The target is an acyl-CoA-binding (ACB) domain-containing protein from Sar, possibly just one domain of that protein. The site of interest is mostly helical, with an adjoining loop, and the binder is a 115-residue nanobody.

Target sequence: MSSKAELLLLSDEDLQKKFDEAVKTVKEGPPDPSQTNETKLTVYGLYKQATVGDNSEKAPWAVKVVAKAKWDAWMKQKGKSKNEAMAEYIVNVVKGMDV

Starting binder: QVQLQESGGGLVQPGGSLRLSCAASGSLSRLIAVGWYRQPPGKQREWVATIISDGGIYYADSVKGRFAISRDNAKNTVYLQMNDLKPEDTAVYYCNAEGIYDESWGQGTQVTVSS

A model of the two together, with the target as the first chain:
Amino acid sequence: MSSKAELLLLSDEDLQKKFDEAVKTVKEGPPDPSQTNETKLTVYGLYKQATVGDNSEKAPWAVKVVAKAKWDAWMKQKGKSKNEAMAEYIVNVVKGMDV
Amino acid sequence: QVQLQESGGGLVQPGGSLRLSCAASGSLSRLIAVGWYRQPPGKQREWVATIISDGGIYYADSVKGRFAISRDNAKNTVYLQMNDLKPEDTAVYYCNAEGIYDESWGQGTQVTVSS
């Protein structure tokens, strides 16, 4: 329903509330078969960008394949403000649930 | 929480093939990656192969060209096709699944390669 642009017009407090609701949905909700593998990593990366900010961690050694995939997903979000990352997280979570 | 069950292990001669299966139950849609690890006799568990939710596939150098990992989303199952097996491949093979906030391991399946 809400676009990224509309979400970014919310107060910081209202955006945070919607973000917290979306996070709860991901953690507690039923599996969403419409979610692609790419979307799951994107959701992870946006979560880290929204809660921590830019990825400043050292890249994991290549043999740590899972850690590297998570690191890459977070790095792809570098430069987004925490509010932008929150808004995008909400859009990705709601889009996966709209079916 | 995801529960994993491996199958397909057994005794095979050098040069033979086996296909391992890792059937997942529970919330597979929350997985980021599924991988295979192995523990040879008397050694520490070592990484073998991983398939990532974006489609990326990675292998340990010791198995490249011989093993192939794949996923069947309809069956909620990940496979490890093991070809040209060598005695050094003898180990208990474990499936590992990692989601955003959690990790699950299977119980393991024995692969024995003996001449």
């Amino acid at each position: 329903m809400s676009s990224k642009a509309e979400l970014l017009l919310l107060s910081d407090e209202d955006l945070q509330k919607k973000f917290d609701e979306a996070v709860k949905t991901v953690k507690e909700g039923p599996p969403d078969p419409s979610q692609t593998n790419e979307t799951k990593l994107t959701v992870y990366g946006l979560y880290k960008q929204a809660t921590v900010g830019d990825n400043s961690e050292k890249a994991p050694w290549a043999v740590k394949v899972v850690a590297k995939a998570k690191w890459d997903a977070w790095m792809k979000q570098k430069g987004k403000s925490k509010n932008e990352a929150m808004a995008e997280y909400i859009v990705n979570v709601v889009k996966g649930m709209d079916v | 929480q995801v529960q994993l069950q491996e199958s397909g292990g057994g005794l095979v001669q050098p040069g033979g093939s086996l296909r391992l299966s890792c059937a997942a139950s529970g919330s597979l849609s929350r997985l980021i990656a599924v991988g295979w690890y192995r523990q040879p006799p008397g050694k520490q568990r070592e990484w073998v192969a991983t398939i990532i939710s974006d489609g990326g596939i990675y292998y340990a150098d010791s198995v490249k060209g011989r093993f192939a990992i794949s996923r069947d989303n309809a069956k909620n199952t990940v496979y490890l096709q093991m070809n040209d097996l060598k005695p050094e491949d003898t180990a208990v093979y474990y499936c590992n699944a990692e989601g955003i906030y959690d990790e699950s391991w299977g119980q393991g399946t024995q692969v024995t390669v003996s001449s």

Residues are numbered sequentially along each chain, not by an antibody scheme. All structures and binding outcomes here are computed, and none is confirmed by measurement. Each design makes a change to the incumbent, the best binder so far, and is compared with it. The first incumbent is the starting binder, which cannot be placed on the target with confidence.

Q: Is binding to the target preserved in the D54R variant?

A: No, it's predicted to be reduced. The change swaps a negative charge in CDR2 for a long, positive side chain. Neither version has a reliable bound model, so contacts cannot explain the loss.

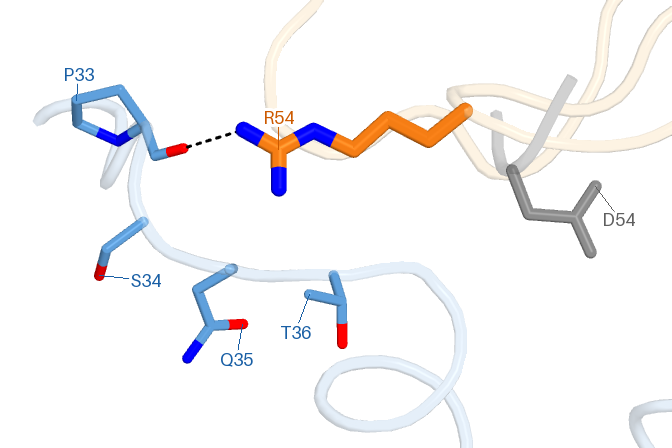
D54R near target Pro33, Ser34, Gln35 and Thr36, with the old binder laid onto the new pose; in close-ups the old side chain is gray, the new one orange and target residues blue. Throughout, dashed lines are the polar contacts of just the one model drawn; the text follows the consensus of the predictions, so the two can differ.

Q: Will Y101A let the binder engage the target more strongly?

A: No, less strongly, by prediction. Alanine removes an aromatic ring from CDR3. That may cost useful surface, though the binder's placement remains uncertain.

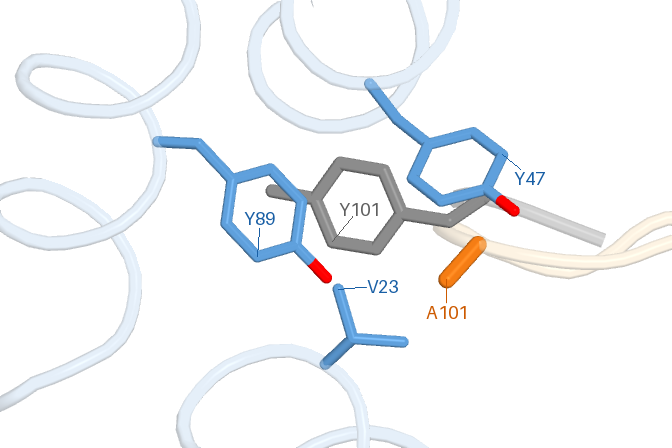
Y101A near target Val23, Tyr47 and Tyr89, with the old binder laid onto the new pose.

Q: Would the D54Y variant bind the target more weakly than the incumbent, or more strongly?

A: More weakly, most likely, as computed. There are again no dependable contacts. Both replacements for the binder's Asp54 are larger and remove its negative charge, so either property could matter.

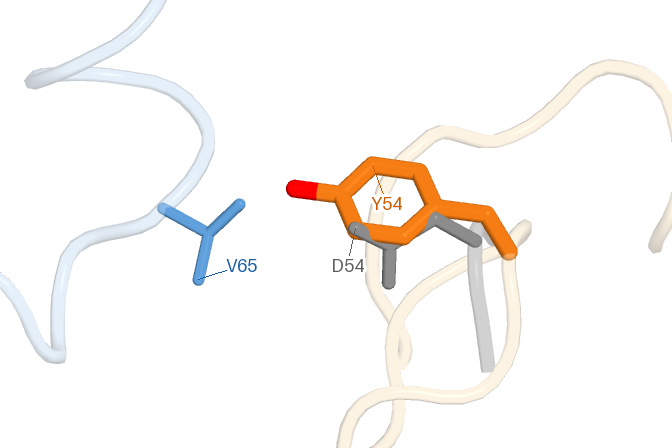
D54Y near target Val65, with the old binder laid onto the new pose.

Q: Is the I100L variant a gain or a loss for binding?

A: Seemingly neither; the prediction is a wash. Leucine keeps the size and hydrophobicity of this CDR3 residue and only moves its branch point. The bound arrangement is still unresolved, and Ile100 stays.

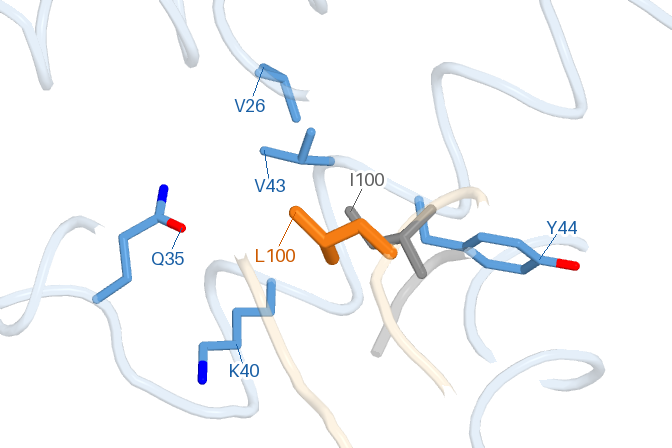
I100L with target Val26, Gln35, Lys40, Val43 and Tyr44.

Q: If Y101F went into the binder, would the complex be more or less stable?

A: More stable, by prediction. A credible bound model now appears, with the binder's Phe101 nestled against the target's Val23, Val26, Lys27 and Tyr47. Phenylalanine is tyrosine without the hydroxyl, so this largely nonpolar patch seems to favor a ring with no polar tip to bury. Y101F is carried forward.

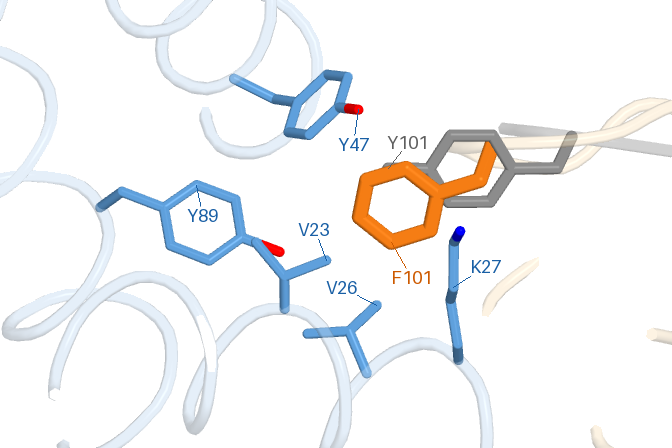
Y101F with target Val23, Val26, Lys27, Tyr47 and Tyr89.

Q: Does the Y58D variant bind the target more tightly or more loosely than the incumbent?

A: More loosely, according to the prediction. Tyr58 in CDR2 rests against the target's Val65, and with aspartate the binder can no longer be placed reliably. A short, charged side chain is probably a poor partner for valine.

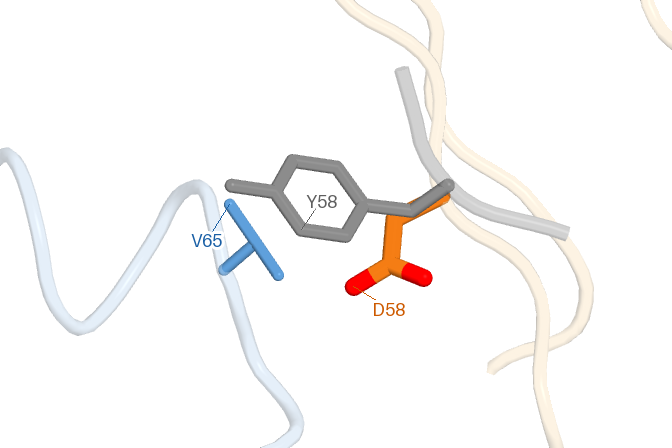
Y58D with target Val65.

Q: Does binding to the target hold up in the I32F variant?

A: No, it's expected to fall. Ile32 in CDR1 sits among the target's Leu41, Tyr44 and Lys70, while the phenylalanine version has no trustworthy bound model. The rigid ring may be too bulky for that space.

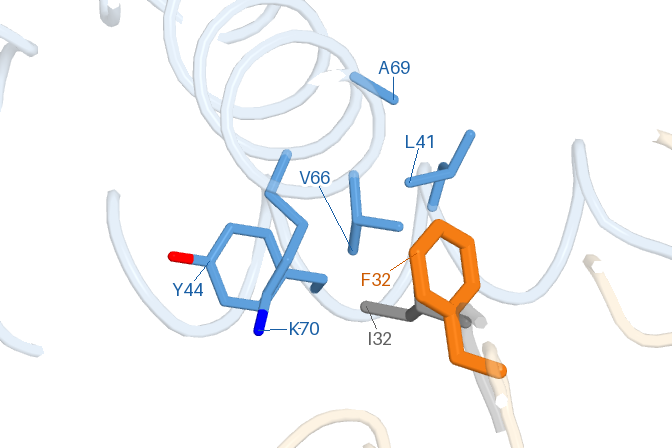
I32F with target Leu41, Tyr44, Val66, Ala69 and Lys70.

Q: Will R30E strengthen the binder's hold on the target?

A: No, the predicted hold is weaker. Arg30 in CDR1 hydrogen-bonds to the backbone of the target's Val26, Gly29 and Pro30, where a helix gives way to a loop. With glutamate, the placement becomes uncertain. Backbone carbonyl oxygens plausibly disfavor a negative side chain that cannot donate hydrogen bonds.

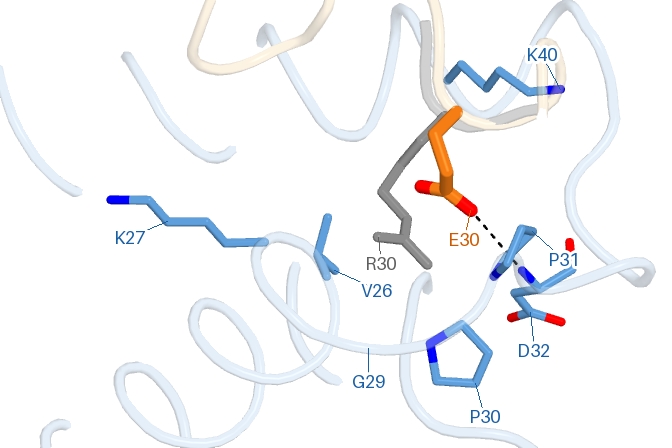
R30E with target Val26, Lys27, Gly29, Pro30, Pro31, Asp32 and Lys40.

Q: Would the G99E variant be a weaker binder than the incumbent, or a stronger one?

A: Weaker, most likely, in the modelling. Gly99 in CDR3 only grazes the target's Lys70, and glutamate leaves no convincing bound arrangement. So slight a contact explains little; perhaps the loop needs glycine's flexibility.

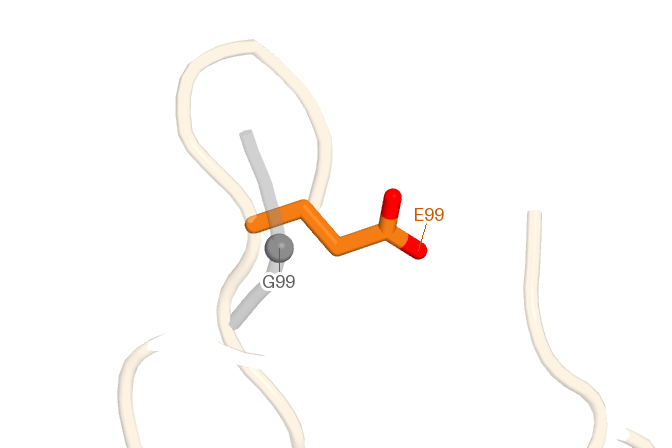
G99E, with the variant laid onto the earlier design's pose and no target residue close enough to be drawn.

Q: Does Y58L count as a gain or a loss for binding?

A: Seemingly a loss, as computed. Leucine could in principle replace the nonpolar contact between the binder's Tyr58 and the target's Val65, yet the model loses confidence, as it does with aspartate. Tyrosine's reach or flat ring may matter more than hydrophobicity alone.

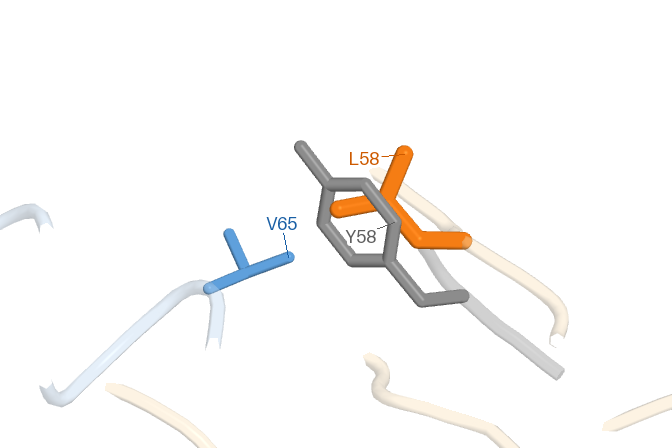
Y58L with target Val65.

Q: With E98V in the binder, would the complex be more or less stable?

A: More stable, the prediction says. Glu98 in CDR3 touches the target's Val66 and forms a salt bridge with its Lys70. Valine gives up the bridge and keeps the Val66 contact. Elsewhere, the binder's Arg30, Trp47 and Ile52 gain contacts with the target's Pro31, Val65 and Val66, respectively. A compact nonpolar residue may let the surfaces settle together, outweighing the lost charge pair. E98V joins Y101F in the incumbent.

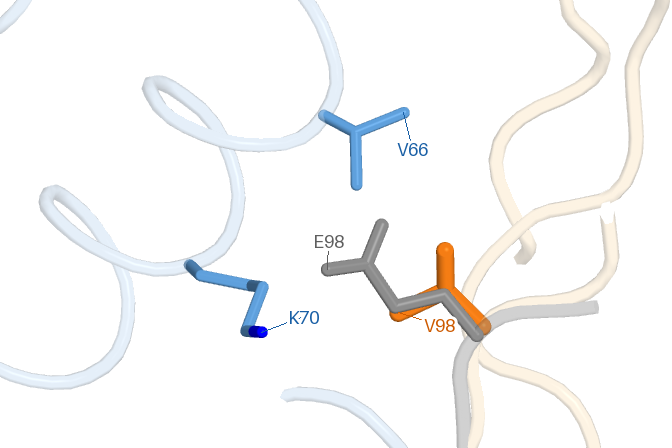
E98V with target Val66 and Lys70.

Q: Does the I32L variant bind more tightly or more loosely than the incumbent?

A: Neither; it's predicted to bind about as well. Leucine keeps isoleucine's contacts with the target's Leu41 and Tyr44 and adds its Lys40 and Lys70, but the binder's Arg30 loses its hydrogen bond to the target's Pro30 backbone. The position seems to accept either aliphatic shape better than a phenyl ring. Ile32 stays.

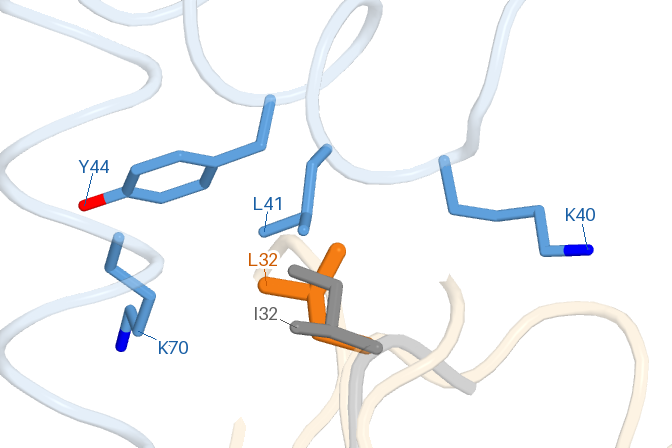
I32L with target Lys40, Leu41, Tyr44 and Lys70.

Q: Is binding preserved in the F101Y variant?

A: No, it's predicted to drop sharply. The binder's Phe101 lies against the target's Val23, Val26, Lys27 and Tyr47, and restoring the hydroxyl leaves no reliable bound model, even with Val98 present. This supports the inference that the patch accommodates a polar tip poorly.

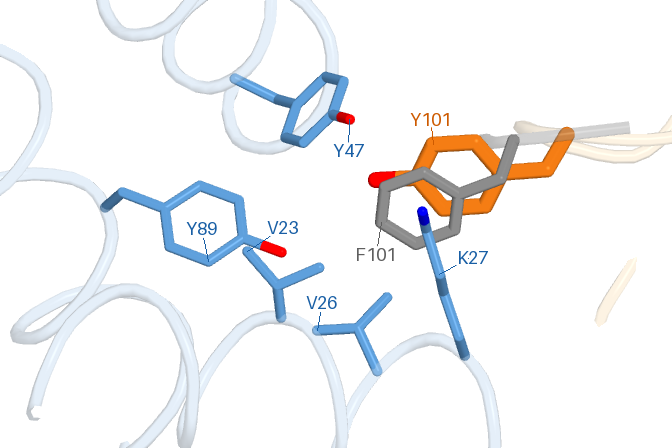
F101Y with target Val23, Val26, Lys27, Tyr47 and Tyr89.

Q: Will R30Y let the binder engage the target more strongly?

A: No, about as strongly, by prediction. Tyrosine leans on the target's Val26, giving up arginine's backbone hydrogen bonds and its contacts with the target's Pro30 and Pro31. The binder's Ser29 gains a hydrogen bond to the target's Asp32 backbone, while binder Trp47 leaves target Val65. Arginine's bonds therefore look replaceable when other contacts compensate, which glutamate apparently fails to achieve. Arg30 stays.

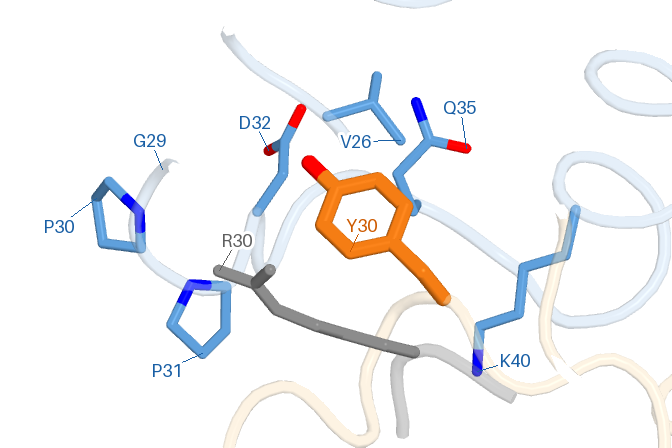
R30Y with target Val26, Gly29, Pro30, Pro31, Asp32, Gln35 and Lys40.

Q: Would the I52D variant bind more weakly than the incumbent, or more strongly?

A: Much more strongly, as computed. Ile52 in CDR2 contacts the target's Val65, Val66 and Ala69, whereas aspartate lies against its Asn37. New hydrogen bonds link binder Ser53 to target Asn37, the binder's Leu31 backbone to target Lys40, and binder Arg30 to the target's Lys27 backbone.

In exchange, the binder's Arg30 loses its bond to the target's Pro30, and binder Ile32 and Trp47 part from target Tyr44 and Val65, respectively. The small polar residue appears to let the binder shift toward better hydrogen bonding. I52D is carried forward.

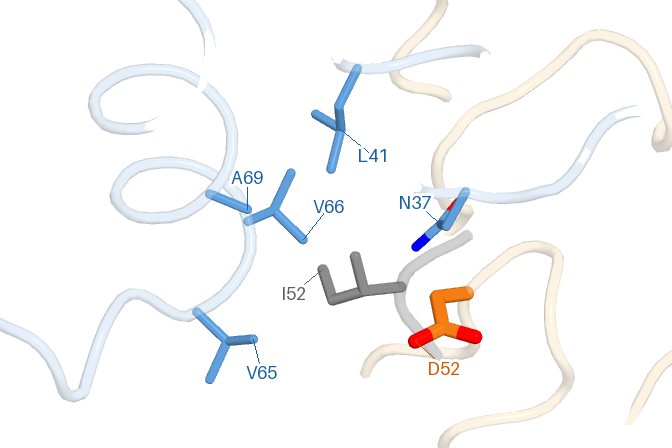
I52D with target Asn37, Leu41, Val65, Val66 and Ala69.

Q: Is the I100Y variant a gain or a loss for binding?

A: Seemingly a large loss, in the prediction. The binder's Ile100 fits against the target's Lys40, Val43 and Tyr44, and with tyrosine no dependable placement remains. Since leucine is neutral in the starting binder, the ring's bulk or its hydroxyl is the likely problem.

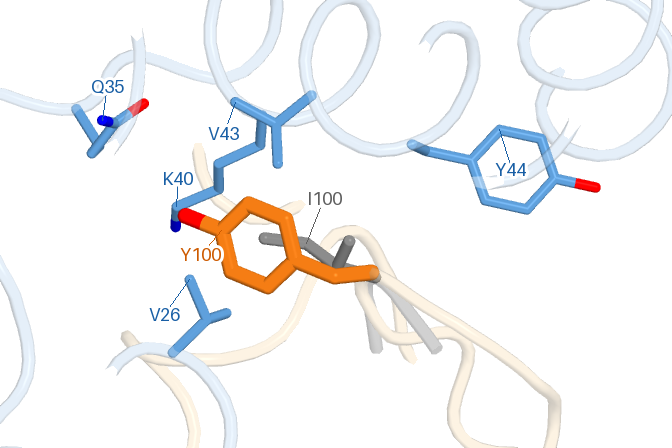
I100Y with target Val26, Gln35, Lys40, Val43 and Tyr44.

The best design overall is I52D+E98V+Y101F. It is predicted to bind far better than the starting binder, though its modelled interface is only moderately certain.

Final binder: QVQLQESGGGLVQPGGSLRLSCAASGSLSRLIAVGWYRQPPGKQREWVATIDSDGGIYYADSVKGRFAISRDNAKNTVYLQMNDLKPEDTAVYYCNAVGIFDESWGQGTQVTVSS

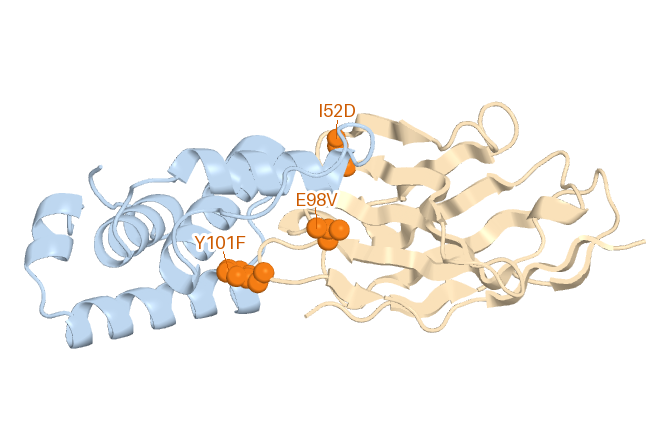
The whole final complex, with the target pale blue, the binder pale orange and the side chains that differ from the start as orange spheres.

For this target, the predictions favor a nonpolar CDR3. That means phenylalanine at binder position 101 against the target's Val23, Val26, Lys27 and Tyr47, an aliphatic residue at 100 against its Lys40, Val43 and Tyr44, and valine at 98 against its Val66 and Lys70. Glycine is preferred to glutamate at 99.

In CDR2, they favor the polar run of Asp52, Ser53 and Asp54 around the target's Asn37, with Tyr58 covering the target's Val65. In CDR1, the backbone of Ser29 and Leu31 hydrogen-bonds to the target's Lys40, and position 32 suits isoleucine or leucine beside the target's Lys40 and Leu41. The binder's Arg30 bonds to the backbone of the target's Val26, Lys27 and Gly29, though tyrosine does about as well before I52D.

The predictions argue against tyrosine or alanine at binder position 101, the aromatic rings tried at 32 and 100, glutamate at 30, and aspartate or leucine at 58. Arginine and tyrosine at 54 also fare worse, though both are tried only in the starting binder.